# Antibody substitutions against a PqqD family protein

The target is a PqqD family protein from Tolumonas.

Target sequence: MFLVRNPDVPSTEMKGEHVVMDLVSGKYFSLQGTAGVIWQLLSSPHTEAELVTKLAQQYQLDEANCYHDTHPFLEQLLAKGLIVQRD

Starting antibody Fv: VH: EVQLVESGAEVKKPGSSVKVSCMASGGRFSIAITSWVRQAPGQGLEWMGGIFPAFDIINYAQKFQGRVTITADASTSTVYMELSSLRSEDTAVYYCARLGPEKEGPLYESNTIVWGQGTTVTVSS VL: QSALTQPASLSGSPGQSITISCSGSSSDIGGGNYVSWYQQHPGKAPKLIIYDVSKRPSGVSDRLSGSKSGTTASLTISGLQAEDEADYYCSSLGRGLGWVFGGGTKLTVL

The predicted pose of the binder on its target:
Amino acid sequence: MFLVRNPDVPSTEMKGEHVVMDLVSGKYFSLQGTAGVIWQLLSSPHTEAELVTKLAQQYQLDEANCYHDTHPFLEQLLAKGLIVQRD
Amino acid sequence: EVQLVESGAEVKKPGSSVKVSCMASGGRFSIAITSWVRQAPGQGLEWMGGIFPAFDIINYAQKFQGRVTITADASTSTVYMELSSLRSEDTAVYYCARLGPEKEGPLYESNTIVWGQGTTVTVSS
Amino acid sequence: QSALTQPASLSGSPGQSITISCSGSSSDIGGGNYVSWYQQHPGKAPKLIIYDVSKRPSGVSDRLSGSKSGTTASLTISGLQAEDEADYYCSSLGRGLGWVFGGGTKLTVL
């Protein structure tokens, strides 16, 4: 199952942070650090396993610990409608 | 924490313009949505427009289209509101209000609204 | 006309609970809209007391609570005190930075 940015959610990058706008609610979100890297990777479809592998390599982390940190964040992005699942 | 400081009170004649400033201090996030809201004596809150510099978005309430201009200067963390062709019914307190991000779990969300102290504009002949 | 409807005034006695209603359209209240409440004392700027329907900012008394059902948001103040006497506004964020306010409720504590 692939994860990717919701195409109906505009975003922009400003000095090391990604600003993401929910046009329906009028709210916005700021993603910095690792959250920004995940957001950047999800400009193209990735499985969660692919994301975890890339993050663990980039940050020199154990993959199991990286999964435990990444998974709840991806669930939050899905729940907020900022990313979507695709086949 | 973010604080908003507005420019001082103004007394204006009908037909003139006023420009109110709103400087943000104390915040870590340099980009936020800033709105202008006014309150005439004894009346409720009235949204005039807002600016979101991150996306170059500026929107005005229909009532103020053509008379209001909102601009931002990121280098000074200041947002300006200029209202032209003033009338006596524009006598009001003008507030800036900022919707800024606050961490909620691993995500920063725009949940917090902070208000300036208000700028009294009196329009009289 | 306000897009959000509040009662113009309410009164209560010290110690009572009181609820201020805020009714809107499905596009203003009924969806995933950011709903917030403001308290305003005379001569002061509005103060955020409830955000995102039911959450309290730091420093706001737990006597204040918010909720939503359908297209109506509600602010409840329990254990009414003299300092609760103020004007109260509901608001909703929407598309294009649009910000709508209720007409305000003057709360008197007798």

All structures and binding effects here come from computation, with none measured in an experiment.

## H:Ser110 to Ile

Here's what H:Ser110 to Ile does to this binder: it lowers predicted affinity. (H: and L: mark the heavy and light chains, each numbered sequentially; unprefixed residues are the target's.)

This CDR-H3 serine pairs backbone to backbone with Tyr28, on a target strand, and its hydroxyl also bonds to that backbone. Isoleucine keeps the pairing and reaches Phe29 and Ser30, but has no hydroxyl. The pose shifts, and although new contacts form elsewhere, H:Ile31 and H:Leu99 lose their hydrogen bonds to Tyr28. A small polar residue seems to suit this spot, and the starting antibody remains the working design.

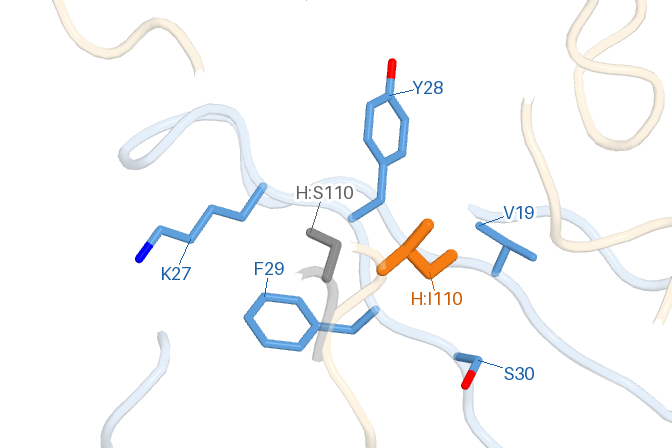
H:Ser110 to Ile beside Tyr28, Phe29 and Ser30, with the old side chain in gray, the new one in orange and target residues in blue. Only one of the repeated predictions is pictured each time, with dashes for its possible hydrogen bonds; a bond that most other predictions lack is treated as absent in the text.

## H:Ile33 to Trp, H:Pro106 to Thr and L:Arg95 to Leu

Together, H:Ile33 to Trp, H:Pro106 to Thr and L:Arg95 to Leu make predicted binding weaker. In CDR-H1, isoleucine rests against Tyr28, which the larger tryptophan only grazes. In CDR-H3, threonine trades proline's packing against the helix residues Phe73 and Gln76 for hydrogen bonds to Gln76. In CDR-L3, leucine loses arginine's contact with Val24. Lost packing may outweigh the new bonds, but no one substitution can be blamed. All three are dropped.

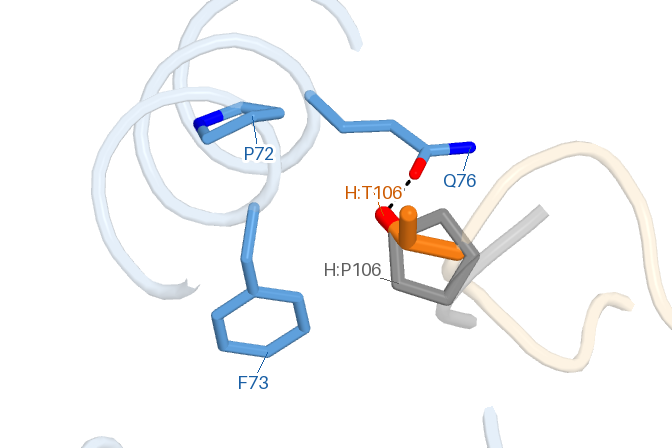
H:Pro106 to Thr near Pro72, Phe73 and Gln76.

## L:Arg95 to Trp

For L:Arg95 to Trp, the computed consequence for complex formation is a loss. Arginine lies against Val24 in a target loop, whereas tryptophan meets the neighboring Leu23. A hydrophobic partner is evidently not enough, and this spot may prefer a flexible, charged chain to a rigid ring. Arginine stays.

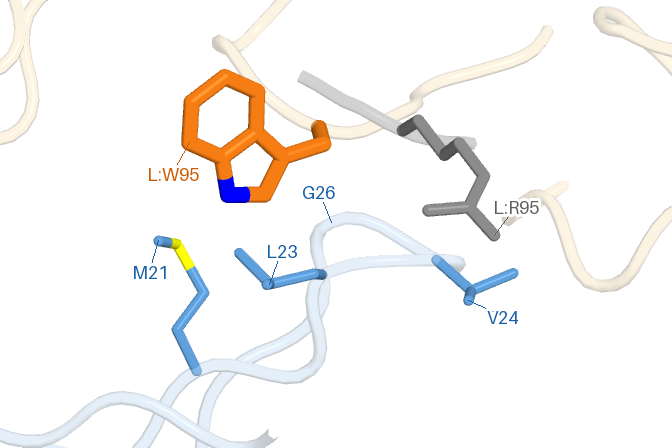
L:Arg95 to Trp near Met21, Leu23, Val24 and Gly26.

## H:Phe55 to Met, H:Leu99 to Lys and H:Tyr108 to Phe

Combining H:Phe55 to Met, H:Leu99 to Lys and H:Tyr108 to Phe lowers predicted affinity. The CDR-H2 phenylalanine covers Pro10 to Thr12 and Val19 to Met21, and methionine retains all of this but Thr12. In CDR-H3, lysine bonds to the Gly26 backbone, replacing leucine's backbone bond to Tyr28. Phenylalanine at H:108 preserves the backbone pairing with Ser30.

Elsewhere, L:Gly96 gains a bond to Leu23, while H:Glu104 and H:Pro106 let go of Gln76. The cost cannot be divided among the substitutions, and none is kept.

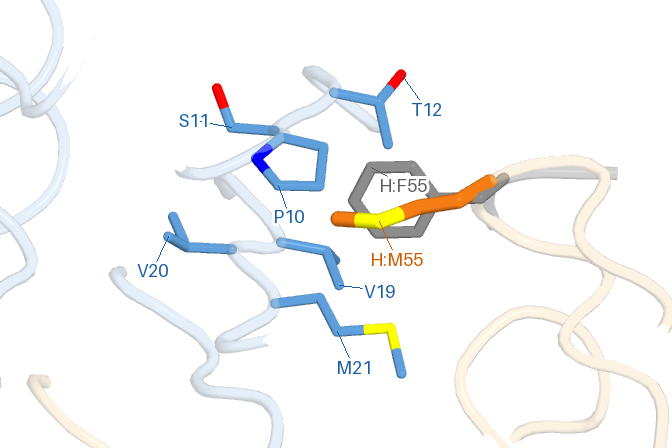
H:Phe55 to Met over Pro10, Ser11, Thr12, Val19, Val20 and Met21.

## H:Phe55 to Leu

H:Phe55 to Leu makes modelled binding about the same. The smaller leucine still meets Ser11, Thr12 and Met21 but gives up Pro10, Val19 and Val20, and H:Glu104 loses its bond to Gln76. An aromatic ring appears optional here, perhaps because partial hydrophobic cover suffices. The working design keeps phenylalanine.

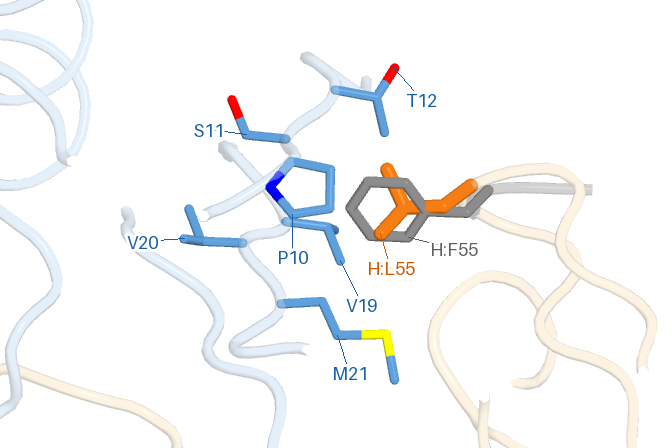
H:Phe55 to Leu with Pro10, Ser11, Thr12, Val19, Val20 and Met21.

## H:Ala32 to Pro

With H:Ala32 to Pro, the expected effect on complex formation is a gain. This CDR-H1 alanine scarcely reaches Tyr28, while proline sits against it. Nearby, H:Phe29 now meets Ser30 and Gln32, and H:Ser30 gains a backbone bond to Glu17, although H:Ile31 loses its bond to Tyr28. Proline restricts the backbone and stacks well on aromatic rings, so it may both shape the loop and improve packing. This candidate becomes the working design.

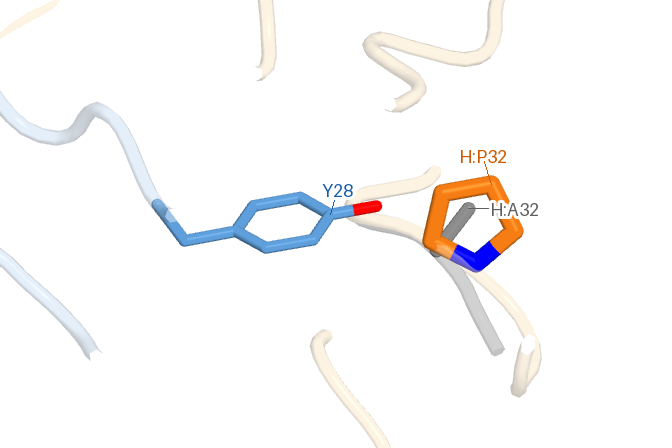
H:Ala32 to Pro beside Tyr28.

## H:Ser30 to Arg, H:Leu107 to Met and L:Leu93 to Ser

Here's what H:Ser30 to Arg, H:Leu107 to Met and L:Leu93 to Ser do together: they lower predicted affinity. In CDR-H1, arginine replaces serine's hydrogen bonds to Glu17 with a salt bridge. In CDR-H3, methionine keeps Phe29 but exchanges Phe73 and Gln76 for Leu31 and Lys80. Either residue at L:93 only brushes Ser25.

H:Phe29 also leaves Ser30 and Gln32, and H:Pro101 leaves Ser30. The new salt bridge may not repay these losses, and the set is discarded.

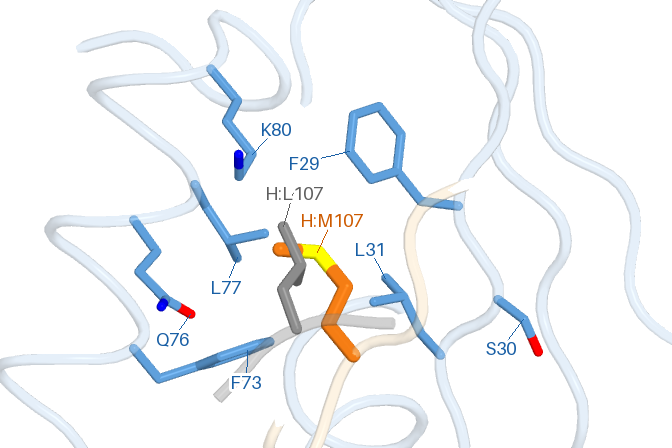
H:Leu107 to Met among Phe29, Leu31, Phe73, Gln76 and Lys80.

## H:Leu107 to Met

Alone, H:Leu107 to Met leaves predicted binding much as it was. Leucine touches Phe29, Phe73 and Gln76, where a target strand meets a helix. The longer methionine adds Leu31, Leu77 and Lys80, but H:Pro101 loses Ser30 and H:Pro106 loses Gln76, which may cancel the benefit. This points to the other substitutions, or their combination, as the previous candidate's problem. Leucine is retained.

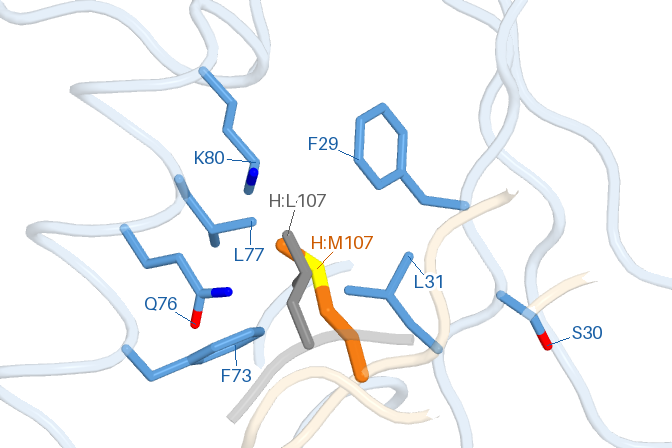
H:Leu107 to Met with Phe29, Leu31, Phe73, Gln76, Leu77 and Lys80.

## L:Arg95 to Lys

The computed consequence of L:Arg95 to Lys is no real difference. Arginine now only skims Leu23 and Val24, as does lysine, while H:Leu107 picks up Lys80. Unlike tryptophan, lysine preserves both charge and flexibility, which may explain the tolerance. It is not adopted.

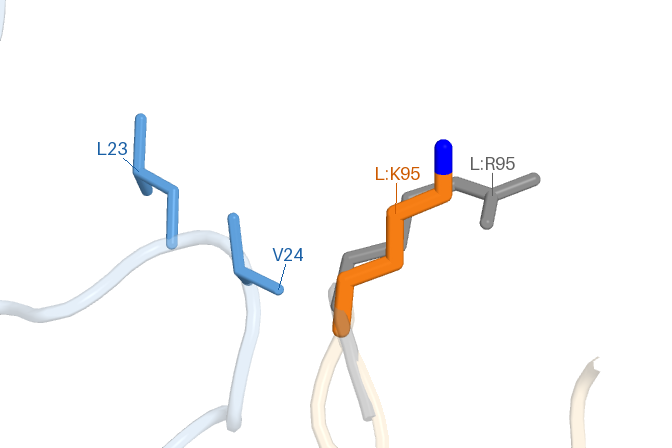
L:Arg95 to Lys near Leu23 and Val24.

## H:Ser30 to Arg

By itself, H:Ser30 to Arg lowers predicted affinity. Serine hydrogen-bonds to Glu17 through both backbone and side chain. This time arginine forms no salt bridge and lies against Met14. H:Phe55 gains Val20, but H:Phe29 again loses Ser30 and Gln32, and H:Ala54 loses Val19. In this working design, the long side chain seems to unsettle its neighbors, so serine stays.

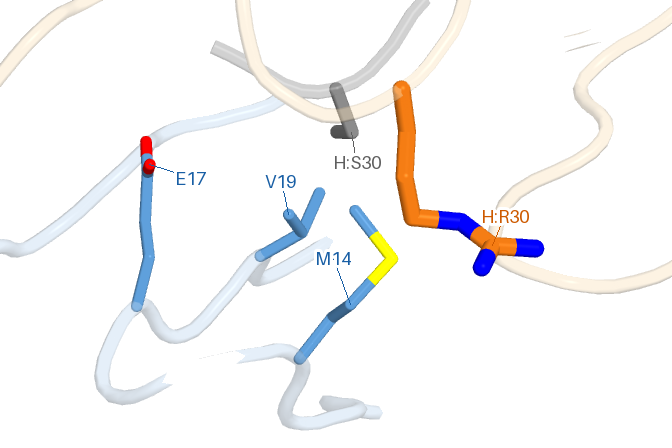
H:Ser30 to Arg near Met14, Glu17 and Val19.

## H:Gly100 to Val

H:Gly100 to Val makes predicted binding stronger. Both residues make only glancing contact with Tyr28, and H:Pro32 actually loses its packing there, so the contacts do not explain the gain. Replacing flexible glycine with branched valine may steady CDR-H3 in its bound shape. Valine joins the working design.

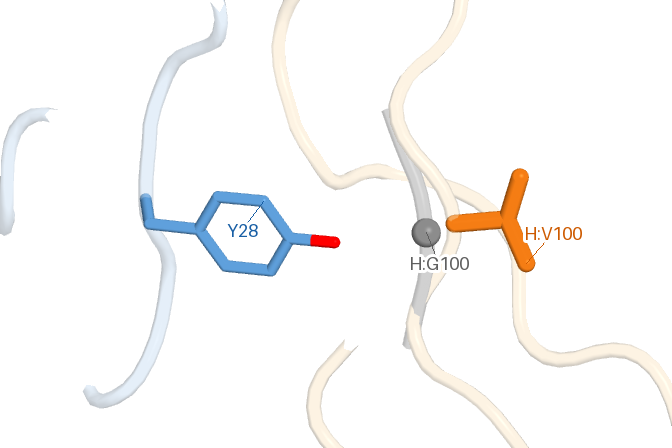
H:Gly100 to Val near Tyr28.

## H:Leu107 to Met, with H:Val100 present

On this background, H:Leu107 to Met brings no appreciable difference in modelled complex formation. Leucine already meets Phe29, Leu31, Phe73 and Gln76. Methionine extends to Leu77 and Lys80, while H:Phe29 loses Glu17. Either hydrophobic side chain seems adequate, and touching more of the target need not help. Leucine remains.

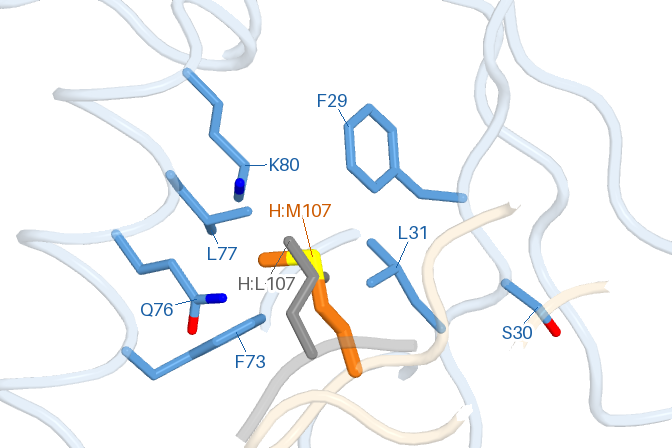
H:Leu107 to Met beside Phe29, Leu31, Phe73, Gln76, Leu77 and Lys80.

## H:Phe29 to Tyr

Here's what H:Phe29 to Tyr does to this binder: it keeps predicted affinity roughly unchanged. The CDR-H1 ring still lies against Glu17 and Gln32 but leaves Ser30, and H:Leu107 loses Leu31. These polar surroundings apparently accept the added hydroxyl without offering it a hydrogen bond. Phenylalanine is kept.

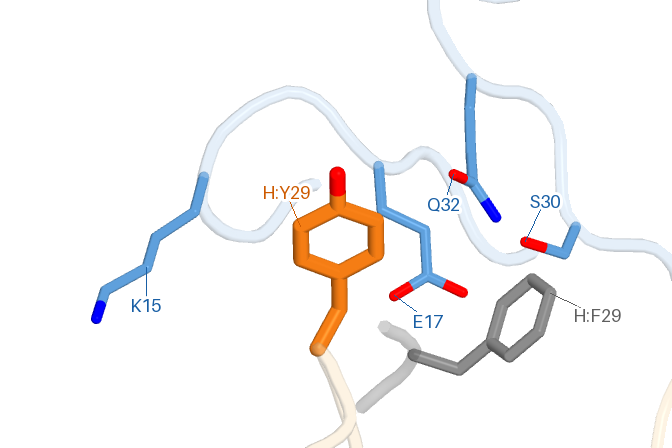
H:Phe29 to Tyr near Lys15, Glu17, Ser30 and Gln32.

## L:Arg95 to Lys, with H:Val100 present

Here L:Arg95 to Lys makes expected binding little different. Arginine brushes Leu23, Val24 and Gly26, and lysine brushes only Leu23. Such faint contacts probably contribute little, and arginine stays in place.

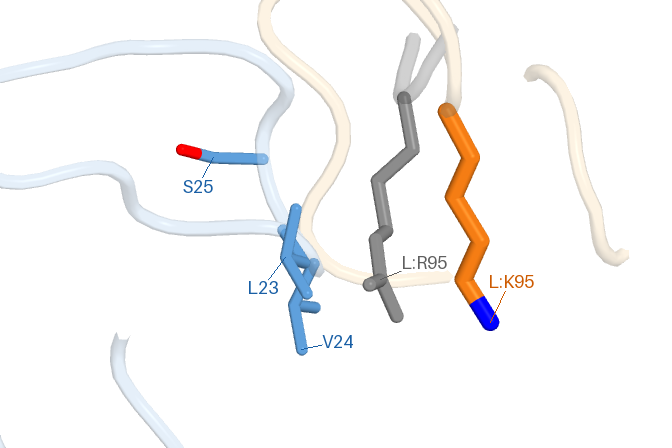
L:Arg95 to Lys beside Leu23, Val24 and Ser25.

## H:Ser30 to Arg, H:Thr34 to Ser and H:Asn111 to Arg

For H:Ser30 to Arg, H:Thr34 to Ser and H:Asn111 to Arg together, the predicted consequence is a gain. None of the new residues holds a steady contact with the target. H:30 gives up Met14 and its bonds to Glu17, H:111 in CDR-H3 gives up its bond to Lys27, and H:34 in CDR-H1 had no stable contact to lose.

The effect may be indirect. H:Pro32 returns to Tyr28, H:Phe55 gains Val20, and H:Glu104 forms a salt bridge with Lys80, though H:Pro106 loses Gln76 and H:Leu107 loses Phe73. Since H:Ser30 to Arg alone was unfavorable earlier, its effect may depend on context, or its partners may outweigh it. No substitution can take individual credit, and all three enter the working design.

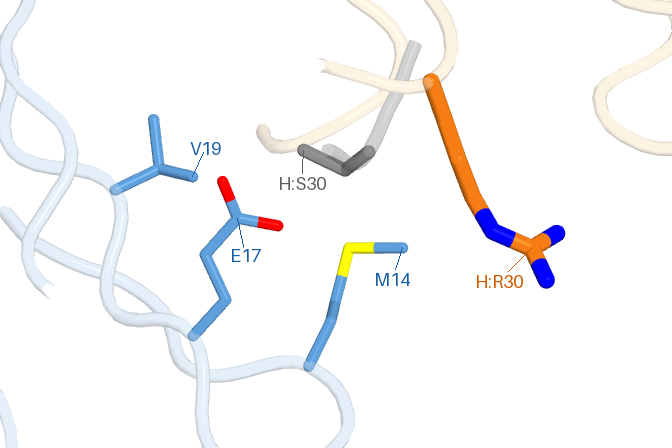
H:Ser30 to Arg with Met14, Glu17 and Val19.

## H:Ile57 to Leu

H:Ile57 to Leu keeps computed affinity about level. Both isomers rest on Met21 from CDR-H2, suggesting that the position of the branch matters little to this hydrophobic contact. Isoleucine is retained.

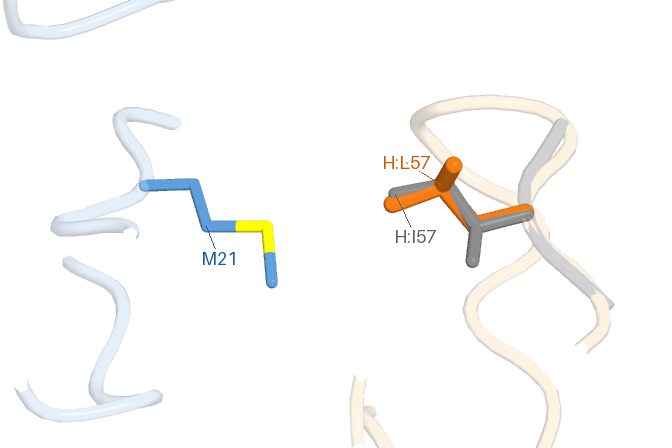
H:Ile57 to Leu against Met21.

## L:Gly32 to Gln

L:Gly32 to Gln makes predicted binding essentially no different. This CDR-L1 glycine grazes Ser25, and glutamine grazes Val24 and Ser25 without hydrogen-bonding to either. The position seems peripheral, and glycine stays.

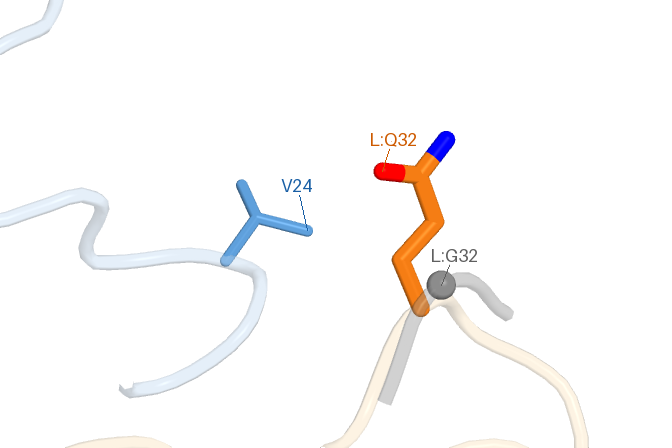
L:Gly32 to Gln near Val24.

## The resulting antibody

The best design overall carries H:Ser30 to Arg, H:Ala32 to Pro, H:Thr34 to Ser, H:Gly100 to Val and H:Asn111 to Arg. It is predicted to bind far better than the starting antibody, with a confidently modelled interface.

Final sequence: VH: EVQLVESGAEVKKPGSSVKVSCMASGGRFRIPISSWVRQAPGQGLEWMGGIFPAFDIINYAQKFQGRVTITADASTSTVYMELSSLRSEDTAVYYCARLVPEKEGPLYESRTIVWGQGTTVTVSS VL: QSALTQPASLSGSPGQSITISCSGSSSDIGGGNYVSWYQQHPGKAPKLIIYDVSKRPSGVSDRLSGSKSGTTASLTISGLQAEDEADYYCSSLGRGLGWVFGGGTKLTVL

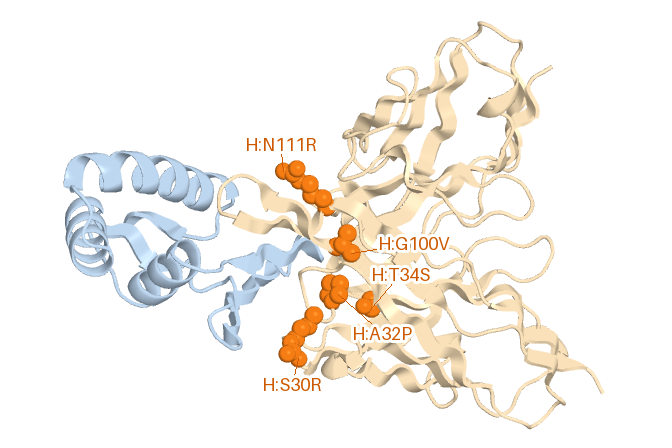
The whole final complex, with the target in pale blue, the antibody in pale orange and the side chains that differ from the start as orange spheres.

## What this target wants from a binder

The predictions favor an interface centered on the strand from Tyr28 to Ser30. H:Ser110 and H:Tyr108 pair with its backbone, with a small hydroxyl side chain preferred at H:110. Nonpolar H:Pro32, H:Ile33, H:Phe52, H:Leu99 and H:Pro101 surround Tyr28, and valine is favored over glycine at H:100.

Hydrophobic side chains suit the flanks: phenylalanine or leucine at H:55 and isoleucine or leucine at H:57 around Met21, and leucine or methionine at H:107 by Phe29 and Leu31, with H:Pro106 against Phe73. Acidic H:Glu104, H:Glu109 and L:Asp52 form the salt bridges to Lys27 and Lys80, though none was varied.

The predictions argue against a bulky nonpolar replacement for H:Ser110, tryptophan at L:95 and arginine at H:30 as a lone change. They favor preserving the strand pairing and exploring the loop residues around it over simply adding contacts.